The starting design is a 114-residue nanobody (VHH), modelled against a DUF5615 family PIN-like protein from Verrucomicrobiota.

Target: MRRFLVDNQLPATLAHWIEQKGELALHVLAIDLGQSPDQAIWEHAAKEDMVIISKDEDFAQLTLLRPEPVRVVWLRVGNCRTASLLAMLEPIWPEILSQLDAGARLVEVH

Starting design: QVQLVESGGGLVQVGGSLRLSCVVSGSFSSSAWLGWYRQAPGKRREMVADITGLGNAAYAGSVKGRFTISRDNAKKTSYLQMNNVKPEDTGVYYCRLLGSNEYWGQGTQVTVSS

The two are predicted to dock like this:
Amino acid sequence: MRRFLVDNQLPATLAHWIEQKGELALHVLAIDLGQSPDQAIWEHAAKEDMVIISKDEDFAQLTLLRPEPVRVVWLRVGNCRTASLLAMLEPIWPEILSQLDAGARLVEVH
Amino acid sequence: QVQLVESGGGLVQVGGSLRLSCVVSGSFSSSAWLGWYRQAPGKRREMVADITGLGNAAYAGSVKGRFTISRDNAKKTSYLQMNNVKPEDTGVYYCRLLGSNEYWGQGTQVTVSS
């Protein structure tokens, strides 16, 4: 069972979708981090052993710069409707989980 | 304002069972996580279990298969069913709510005796 933290640029419904897949998930708005700098979100994820899921390249860079073992799923997608985002994620979600379980610190999704 | 009150702690024999309860007062988001943490003397507080509003649960490796977390959203209550308890389960058990703020209960003592 993995724990996910969904960044503000992604919809809150993504956190719900991840829960429906059997994982634990929170959106940053649900824990009052929606206006927080990336470092605060990173520190929360480190404290709670969460995987950050984000569109933001800054979290990918933090995996290189910070000592905490926070894992990141970087969605390198443009602006799209929530339904399109979830449709794209549905077929590849098992592979994302497999890479995280294999110890990947960064999983990039194109 | 949110308050958490634990109950159900006490003395239990090795291999026995105990059920902890945590009643949450006040308003909180249905997306908030409820959890149980514990602290043994001289050790840091550690996660035991967390549960989401949908009922997805995560456990510490040391308790997996022996402990079960559940929640009753209508009663605003989380439960920790502790089965096959071991001496290393001795400690103060804290209820936690992780939502817009982080809230903790006062703790309830669990003591496992041989």
């Amino acid at each position: 069972m993995r724990r996910f933290l969904v960044d503000n640029q992604l919809p809150a419904t993504l956190a719900h979708w991840i829960e429906q897949k059997g994982e634990l998930a929170l959106h940053v708005l649900a824990i009052d981090l929606g206006q927080s700098p990336d470092q605060a979100i990173w520190e929360h994820a480190a404290k709670e052993d969460m995987v950050i899921i984000s569109k933001d390249e800054d979290f990918a860079q933090l995996t290189l710069l910070r000592p905490e073992p926070v894992r990141v799923v970087w969605l390198r997608v443009g602006n799209c409707r929530t339904a399109s985002l979830l449709a794209m994620l549905e077929p590849i979600w098992p592979e994302i989980l497999s890479q995280l379980d294999a110890g990947a610190r960064l999983v990039e999704v194109h | 304002q949110v308050q958490l009150v634990e109950s159900g702690g006490g003395l239990v024999q090795v291999g026995g069972s105990l059920r902890l309860s945590c009643v949450v007062s006040g308003s909180f988001s249905s997306s908030a996580w409820l959890g149980w943490y514990r602290q043994a003397p001289g050790k840091r507080r550690e996660m035991v279990a967390d549960i989401t509003g949908l009922g997805n649960a995560a456990y510490a490796g040391s308790v997996k298969g022996r402990f079960t977390i559940s929640r009753d959203n209508a009663k605003k209550t989380s439960y920790l069913q502790m089965n096959n308890v071991k001496p290393e389960d001795t400690g103060v058990y804290y209820c936690r709510l992780l939502g817009s703020n982080e809230y903790w209960g006062q703790g309830t003592q669990v003591t496992v005796s041989s």

Numbering runs sequentially along each chain, with no antibody scheme. All structures and outcomes here are computed, so experiments could tell a different story.

The binder's CDR1 lays Trp33 on a largely nonpolar strand around target Leu24 and Leu26. CDR2 covers the target from His16 to Leu24, while CDR3 reaches target Ala30. Binder Asp50, Arg96 and Glu102 form salt bridges with target Arg3, Glu48 and Lys47, respectively. Each variant is compared with the parent sequence, meaning the best design so far.

## Variant 1: A57P

Proline replaces Ala57 in CDR2, which only grazes target Met1 and Leu24. The mutation is predicted to be very harmful. The model finds no reliable pose. With so little contact at stake, the likely cause is proline restricting the backbone and removing its amide hydrogen.

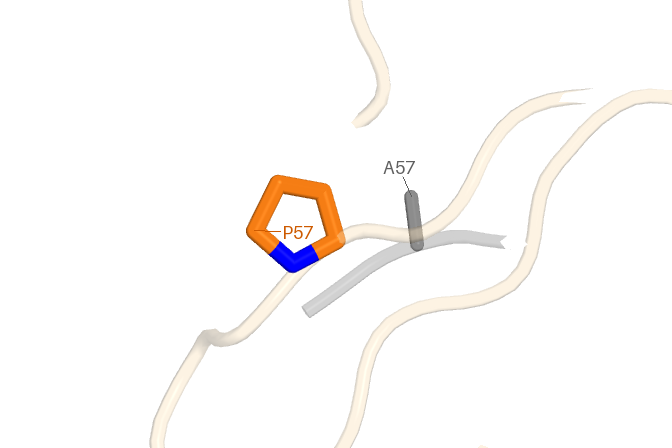
Close-up of A57P, with the old side chain gray and the new one orange; target residues, blue elsewhere, are too distant to be drawn. Here and below, any dashes link polar atoms that lie close in one sampled model; the discussion ignores those that don't recur across predictions.

## Variant 2: G99K

Gly99 in CDR3, lightly touching target Ala30 and Ile31, becomes lysine. This variant scores below the parent sequence. Lysine adds no contact, while binder Ser100 loses its backbone hydrogen bond to target Ala30 and binder Asn56 stops packing against target Glu23. Glycine may permit a loop shape that lysine disfavors.

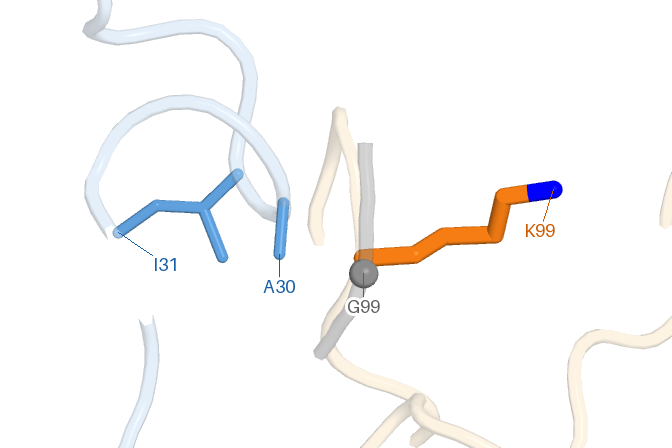
G99K beside target Ala30 and Ile31.

## Variant 3: N56S

Asn56 in CDR2 hydrogen-bonds to the backbone of target Glu19 and Glu23 and rests against Gly22 and Glu23. With serine here, the design is much less likely to bind, by the model. Ser56 makes only a hydrogen bond to target Glu19, suggesting it is too short to replace asparagine. CDR3 also changes, gaining contact with target Asp32 but losing its Leu26 packing and Ala30 backbone bond.

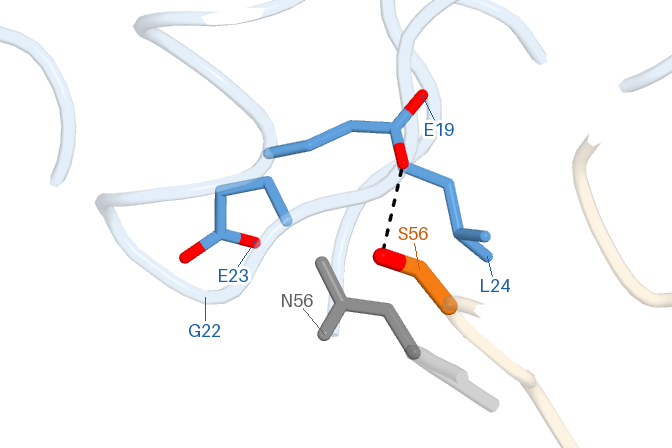
N56S with target Glu19, Gly22, Glu23 and Leu24.

## Variant 4: L54F

Leu54 in CDR2 lies against His16 and Glu19 on a target helix. Changing it to phenylalanine is predicted to be harmless, with no gain, so leucine stays. The ring meets target Glu19 and Gln20, and binder Ala58 loses contact with target Met1. One nonpolar contact seems to substitute for another.

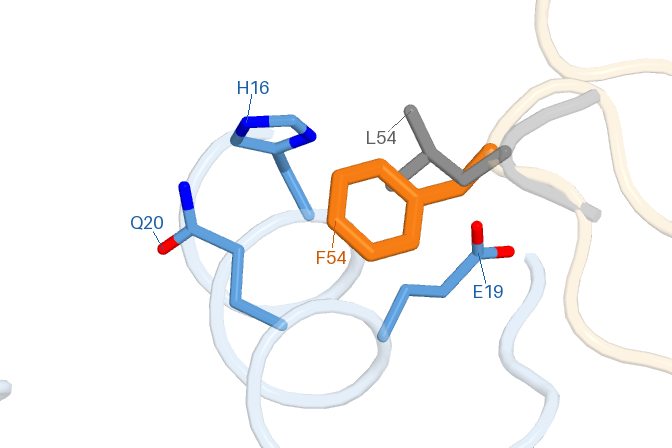
L54F with target His16, Glu19 and Gln20.

## Variant 5: R96L

Leucine replaces Arg96 in CDR3, which pairs with target Glu48 but sits near the like-charged target Arg3. The variant scores far below the parent sequence. No dependable complex emerges, so losing the salt bridge probably outweighs any relief from repulsion.

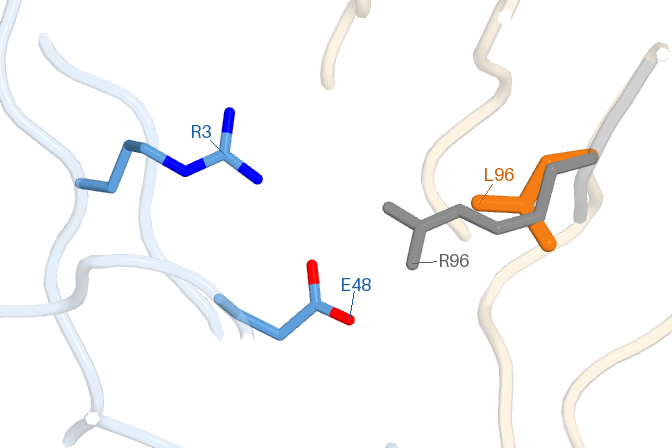
R96L laid onto the parent's pose, with target Arg3 and Glu48.

## Variant 6: L54E

Binder Leu54, in contact with target His16 and Glu19, now becomes glutamate. By the model, binding is much less likely, and the nanobody's placement becomes uncertain. Since phenylalanine is tolerated, the likely problem is a negative charge beside target Glu19.

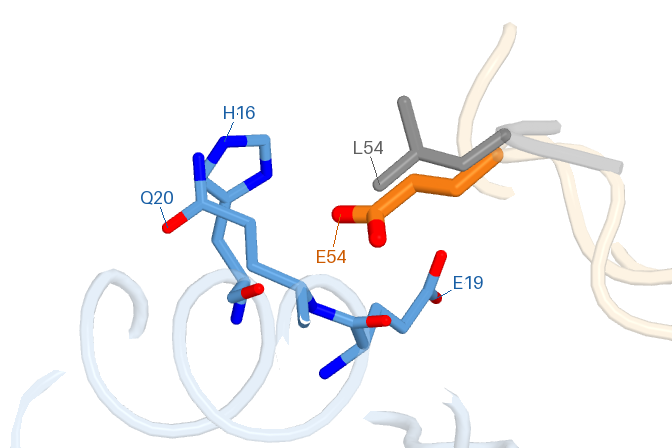
L54E laid onto the parent's pose, with target His16, Glu19 and Gln20.

## Variant 7: S100H

Ser100 in CDR3, whose backbone hydrogen-bonds to that of target Ala30, becomes histidine. The variant scores about level with the parent sequence and is not kept. His100 preserves the bond and adds packing against target Asp32. There appears to be room here, though this added contact brings no clear benefit.

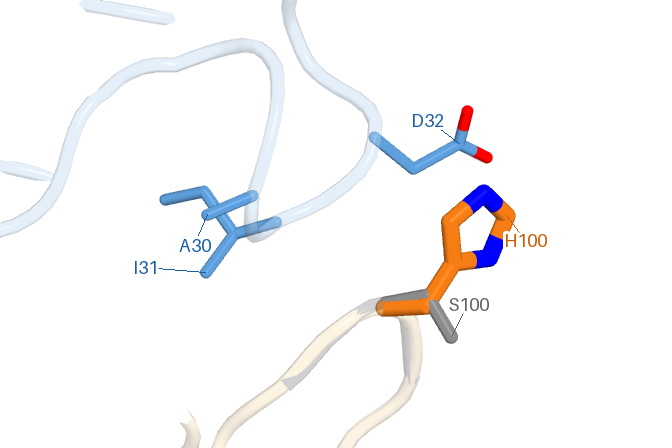
S100H with target Ala30, Ile31 and Asp32.

## Variant 8: T52S

Thr52 in CDR2 hydrogen-bonds to target Glu19 and leans against both Glu19 and Leu24. Trimming it to serine is predicted to be helpful, and T52S enters the parent sequence. Ser52 keeps the hydrogen bond and the Leu24 contact. Binder Asn56 gains a hydrogen bond to target Glu19, and binder Arg96 is no longer close to target Arg3. Removing the methyl group may let CDR2 settle more comfortably while preserving the useful hydroxyl.

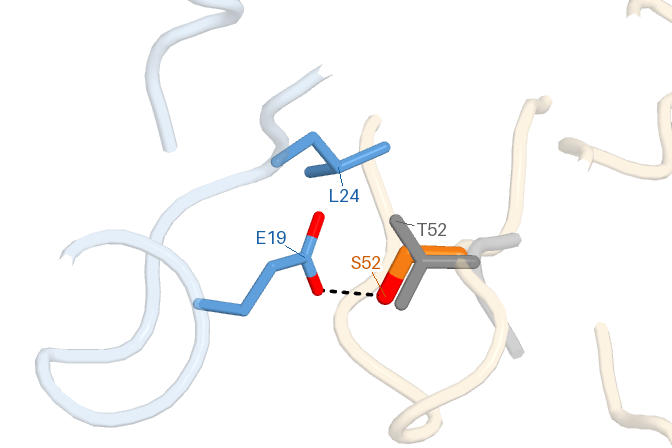
T52S with target Glu19 and Leu24.

## Variant 9: R96E

Glutamate replaces binder Arg96, the salt-bridge partner of target Glu48. The result scores far below the new parent sequence, and the model cannot place it with confidence. Reversing the charge presumably turns attraction into repulsion.

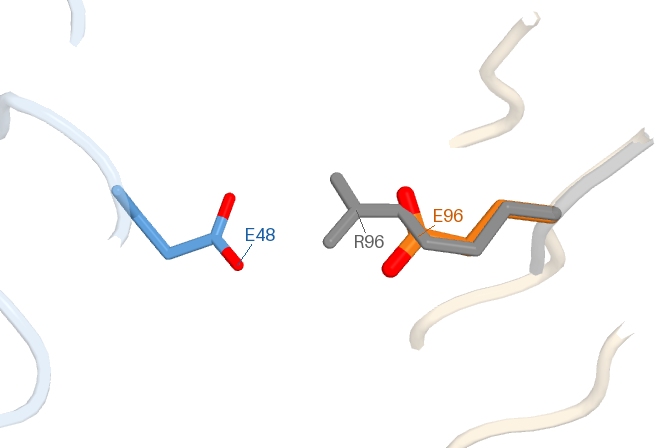
R96E laid onto the parent's pose, with target Glu48.

## Variant 10: W33Y

Trp33 in CDR1 spans target Arg3, Leu24, Ala25, Leu26 and Met50. Exchanging it for tyrosine is predicted to be very harmful, leaving no well-defined binding pose. The smaller, more polar ring probably cannot cover this patch as tryptophan does.

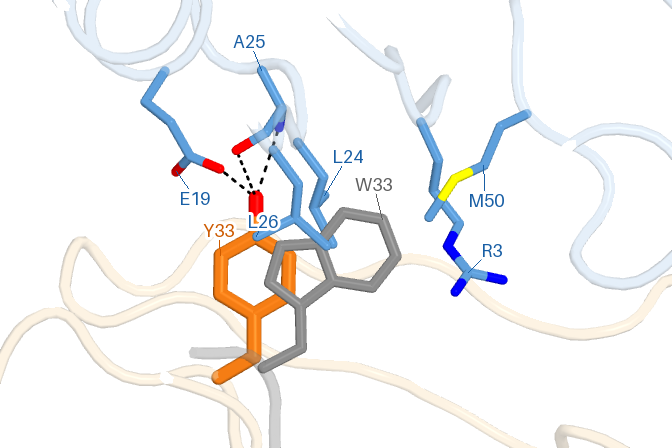
W33Y with target Arg3, Glu19, Leu24, Ala25, Leu26 and Met50.

## Variant 11: S100M

Methionine replaces binder Ser100, which meets target Ala30 through a backbone hydrogen bond. This variant is more likely to bind, by the model, and the parent sequence becomes T52S/S100M. Met100 retains the bond and packs against target Ala30 and Asp32, while binder Ala58 gains contact with target Arg3. Histidine also reaches Asp32 without benefit, so the advantage may come from methionine's nonpolar character.

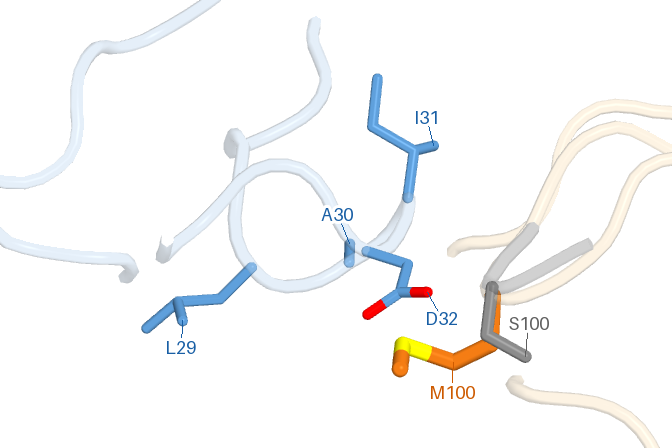
S100M with target Leu29, Ala30, Ile31 and Asp32.

## Variant 12: N56S

Serine replaces binder Asn56 again, now in the T52S/S100M background. Here asparagine bonds to the backbone of target Glu19 and Glu23, has a further bond to Glu19, and touches Gly22 through Leu24. The variant scores far below the parent sequence.

Ser56 keeps the backbone bonds and Leu24 contact but loses the rest. Elsewhere in the binder, Tyr37 loses a hydrogen bond to target Glu48 and Ser52 leaves target Leu24, although Ala58 gains target Met1 and Asp50 is no longer near Glu48. In both backgrounds, serine seems unable to sustain asparagine's full network.

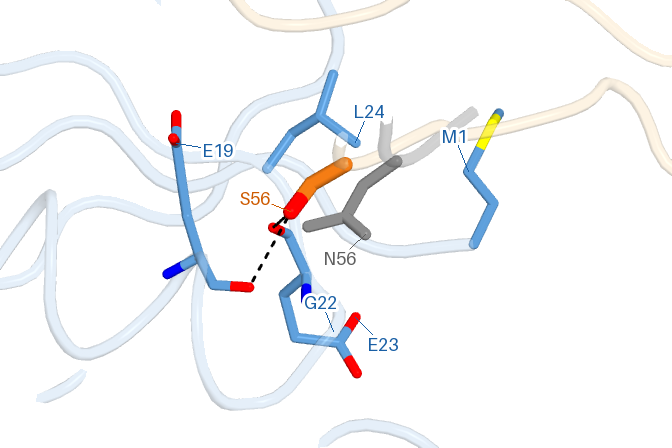
N56S with target Met1, Glu19, Gly22, Glu23 and Leu24.

## Variant 13: A57S

Binder Ala57, at the fringe of target Met1 and Leu24, becomes serine. The mutation is predicted to be harmless but offers no advantage, so alanine stays. The same faint contacts persist, and the hydroxyl apparently finds no partner on the target.

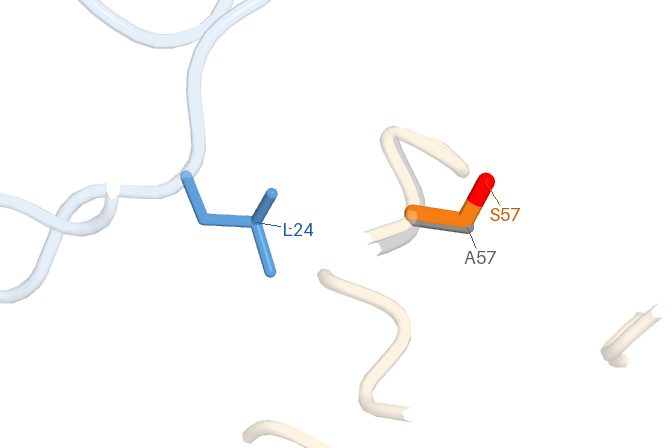
A57S beside target Leu24.

## Variant 14: S52Y

Tyrosine replaces binder Ser52, which hydrogen-bonds to target Glu19 and touches Leu24. Binding becomes much less likely, by the model, with no convincing arrangement of the two chains. Together with serine's edge over threonine, this suggests a tight space that suits a small side chain.

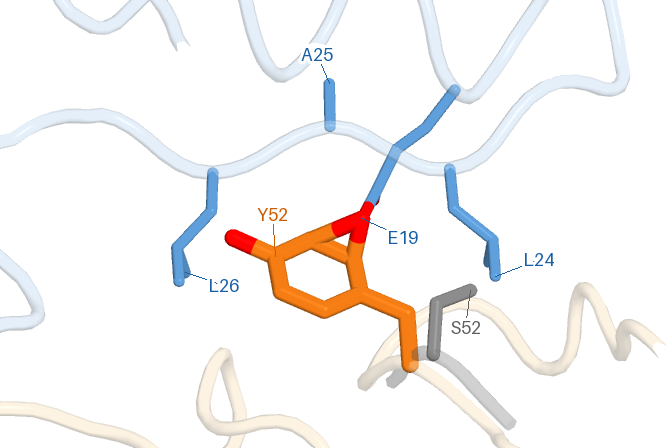
S52Y with target Glu19, Leu24, Ala25 and Leu26.

## Variant 15: R96Y

Binder Arg96, paired with target Glu48, becomes tyrosine. This mutation is predicted to be very harmful and gives no trustworthy pose. Aliphatic, acidic and aromatic replacements all fare badly, pointing to a need for arginine's positive charge and perhaps its reach.

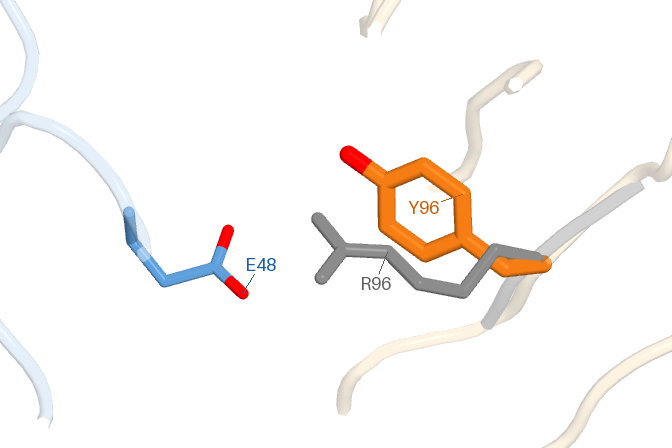
R96Y laid onto the parent's pose, with target Glu48.

## Variant 16: D50T

Asp50 in CDR2 forms a salt bridge with target Arg3 while lying near the like-charged target Glu48. With threonine in its place, the variant scores far below the parent sequence. The model no longer settles on a pose, suggesting that the bridge is worth more than the nearby repulsion costs.

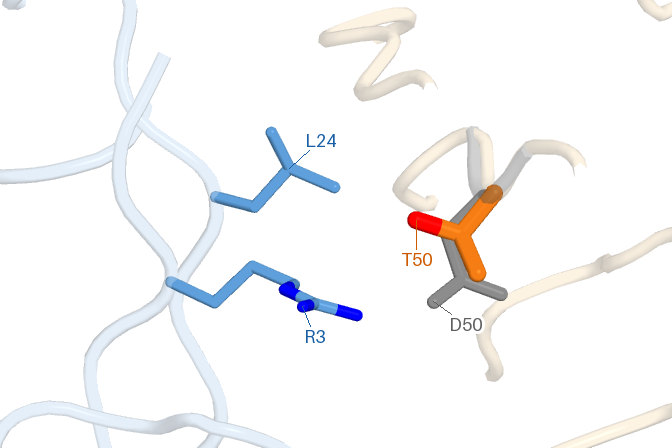
D50T laid onto the parent's pose, with target Arg3 and Leu24.

## Variant 17: A57V

Valine replaces binder Ala57, which just brushes target Met1 and Leu24. By the model, the variant is about as likely to bind as the parent sequence, which is retained. Val57 touches the same residues just as lightly, so its extra bulk seems to go unused.

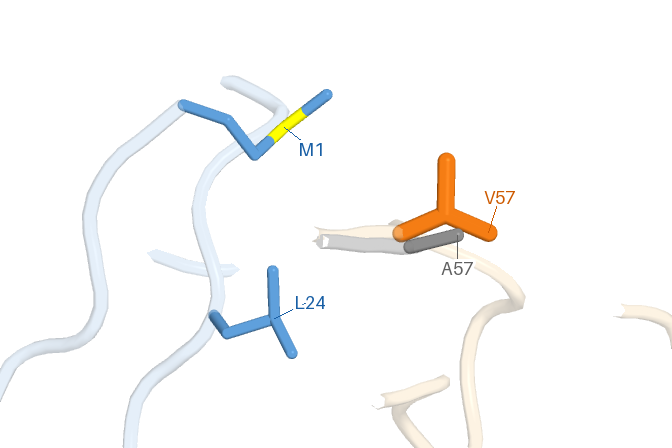
A57V with target Met1 and Leu24.

## Variant 18: A57L

Binder Ala57, in marginal contact with target Met1 and Leu24, now becomes leucine. This scores below the parent sequence. Leu57 skims only Leu24. The contacts do little to explain the drop, though leucine may exceed the size this position accepts.

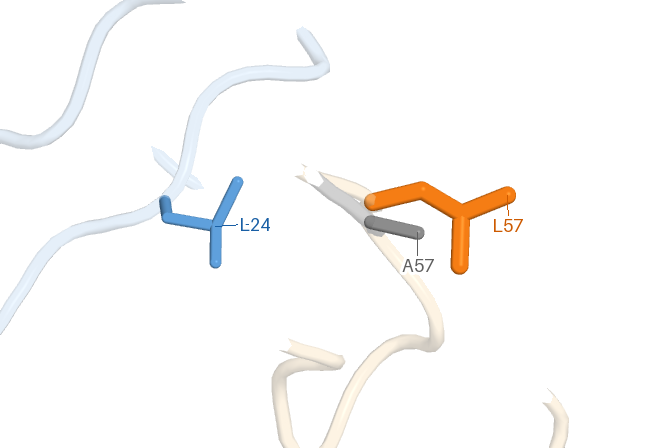
A57L beside target Leu24.

## Variant 19: M100F

Binder Met100 bonds to the backbone of target Ala30 and rests against Ala30 and Asp32. Substituting phenylalanine is predicted to be harmless but no better, and methionine stays. Phe100 keeps the backbone bond and Asp32 contact while giving up the Ala30 packing. Nonpolar bulk may therefore matter more than that particular contact.

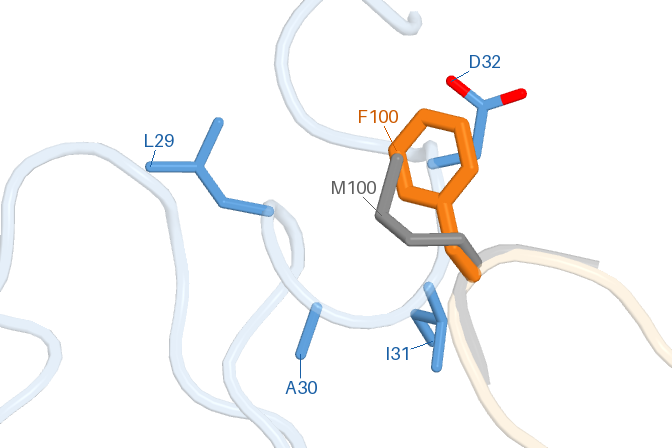
M100F with target Leu29, Ala30, Ile31 and Asp32.

## The resulting design

The best design is T52S/S100M. It scores far above the starting design, and its interface is predicted with confidence.

Final sequence: QVQLVESGGGLVQVGGSLRLSCVVSGSFSSSAWLGWYRQAPGKRREMVADISGLGNAAYAGSVKGRFTISRDNAKKTSYLQMNNVKPEDTGVYYCRLLGMNEYWGQGTQVTVSS

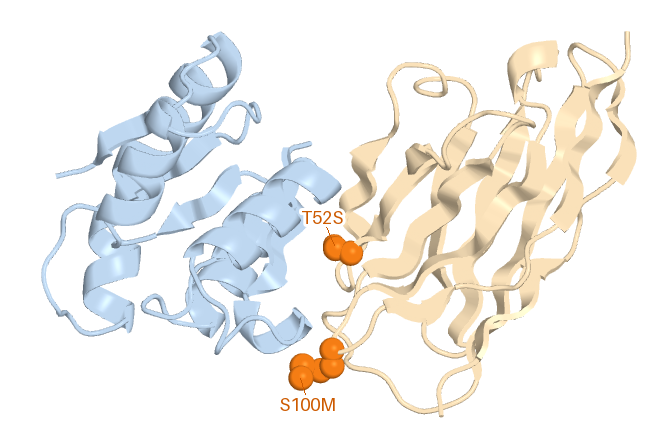
The whole final complex, with the target pale blue, the binder pale orange, and the changed side chains, Ser52 and Met100, as orange spheres.

The predictions favor a binder with tryptophan at position 33, covering the target patch around Leu24, Leu26 and Met50. They also favor complementary charges, with binder Asp50 facing target Arg3 and binder Arg96 facing target Glu48. Binder Tyr37, Ala58, Leu98 and Glu102 add modelled contacts, but no variant tests them.

Around target Glu19, the preferred binder residues are a small hydroxyl-bearing serine at 52, a nonpolar leucine or phenylalanine at 54, and asparagine at 56 to engage the target backbone. Near target Ala30 and Asp32, the model prefers CDR3 with glycine at 99 and methionine or phenylalanine at 100, with the backbone hydrogen bond intact. Binder position 57 accepts alanine, serine or valine.

The predictions argue against shrinking binder Trp33 or Asn56, removing the charge at 50 or 96, or placing an acid at 54. They also disfavor a bulky ring at 52, lysine at 99, and proline or leucine at 57.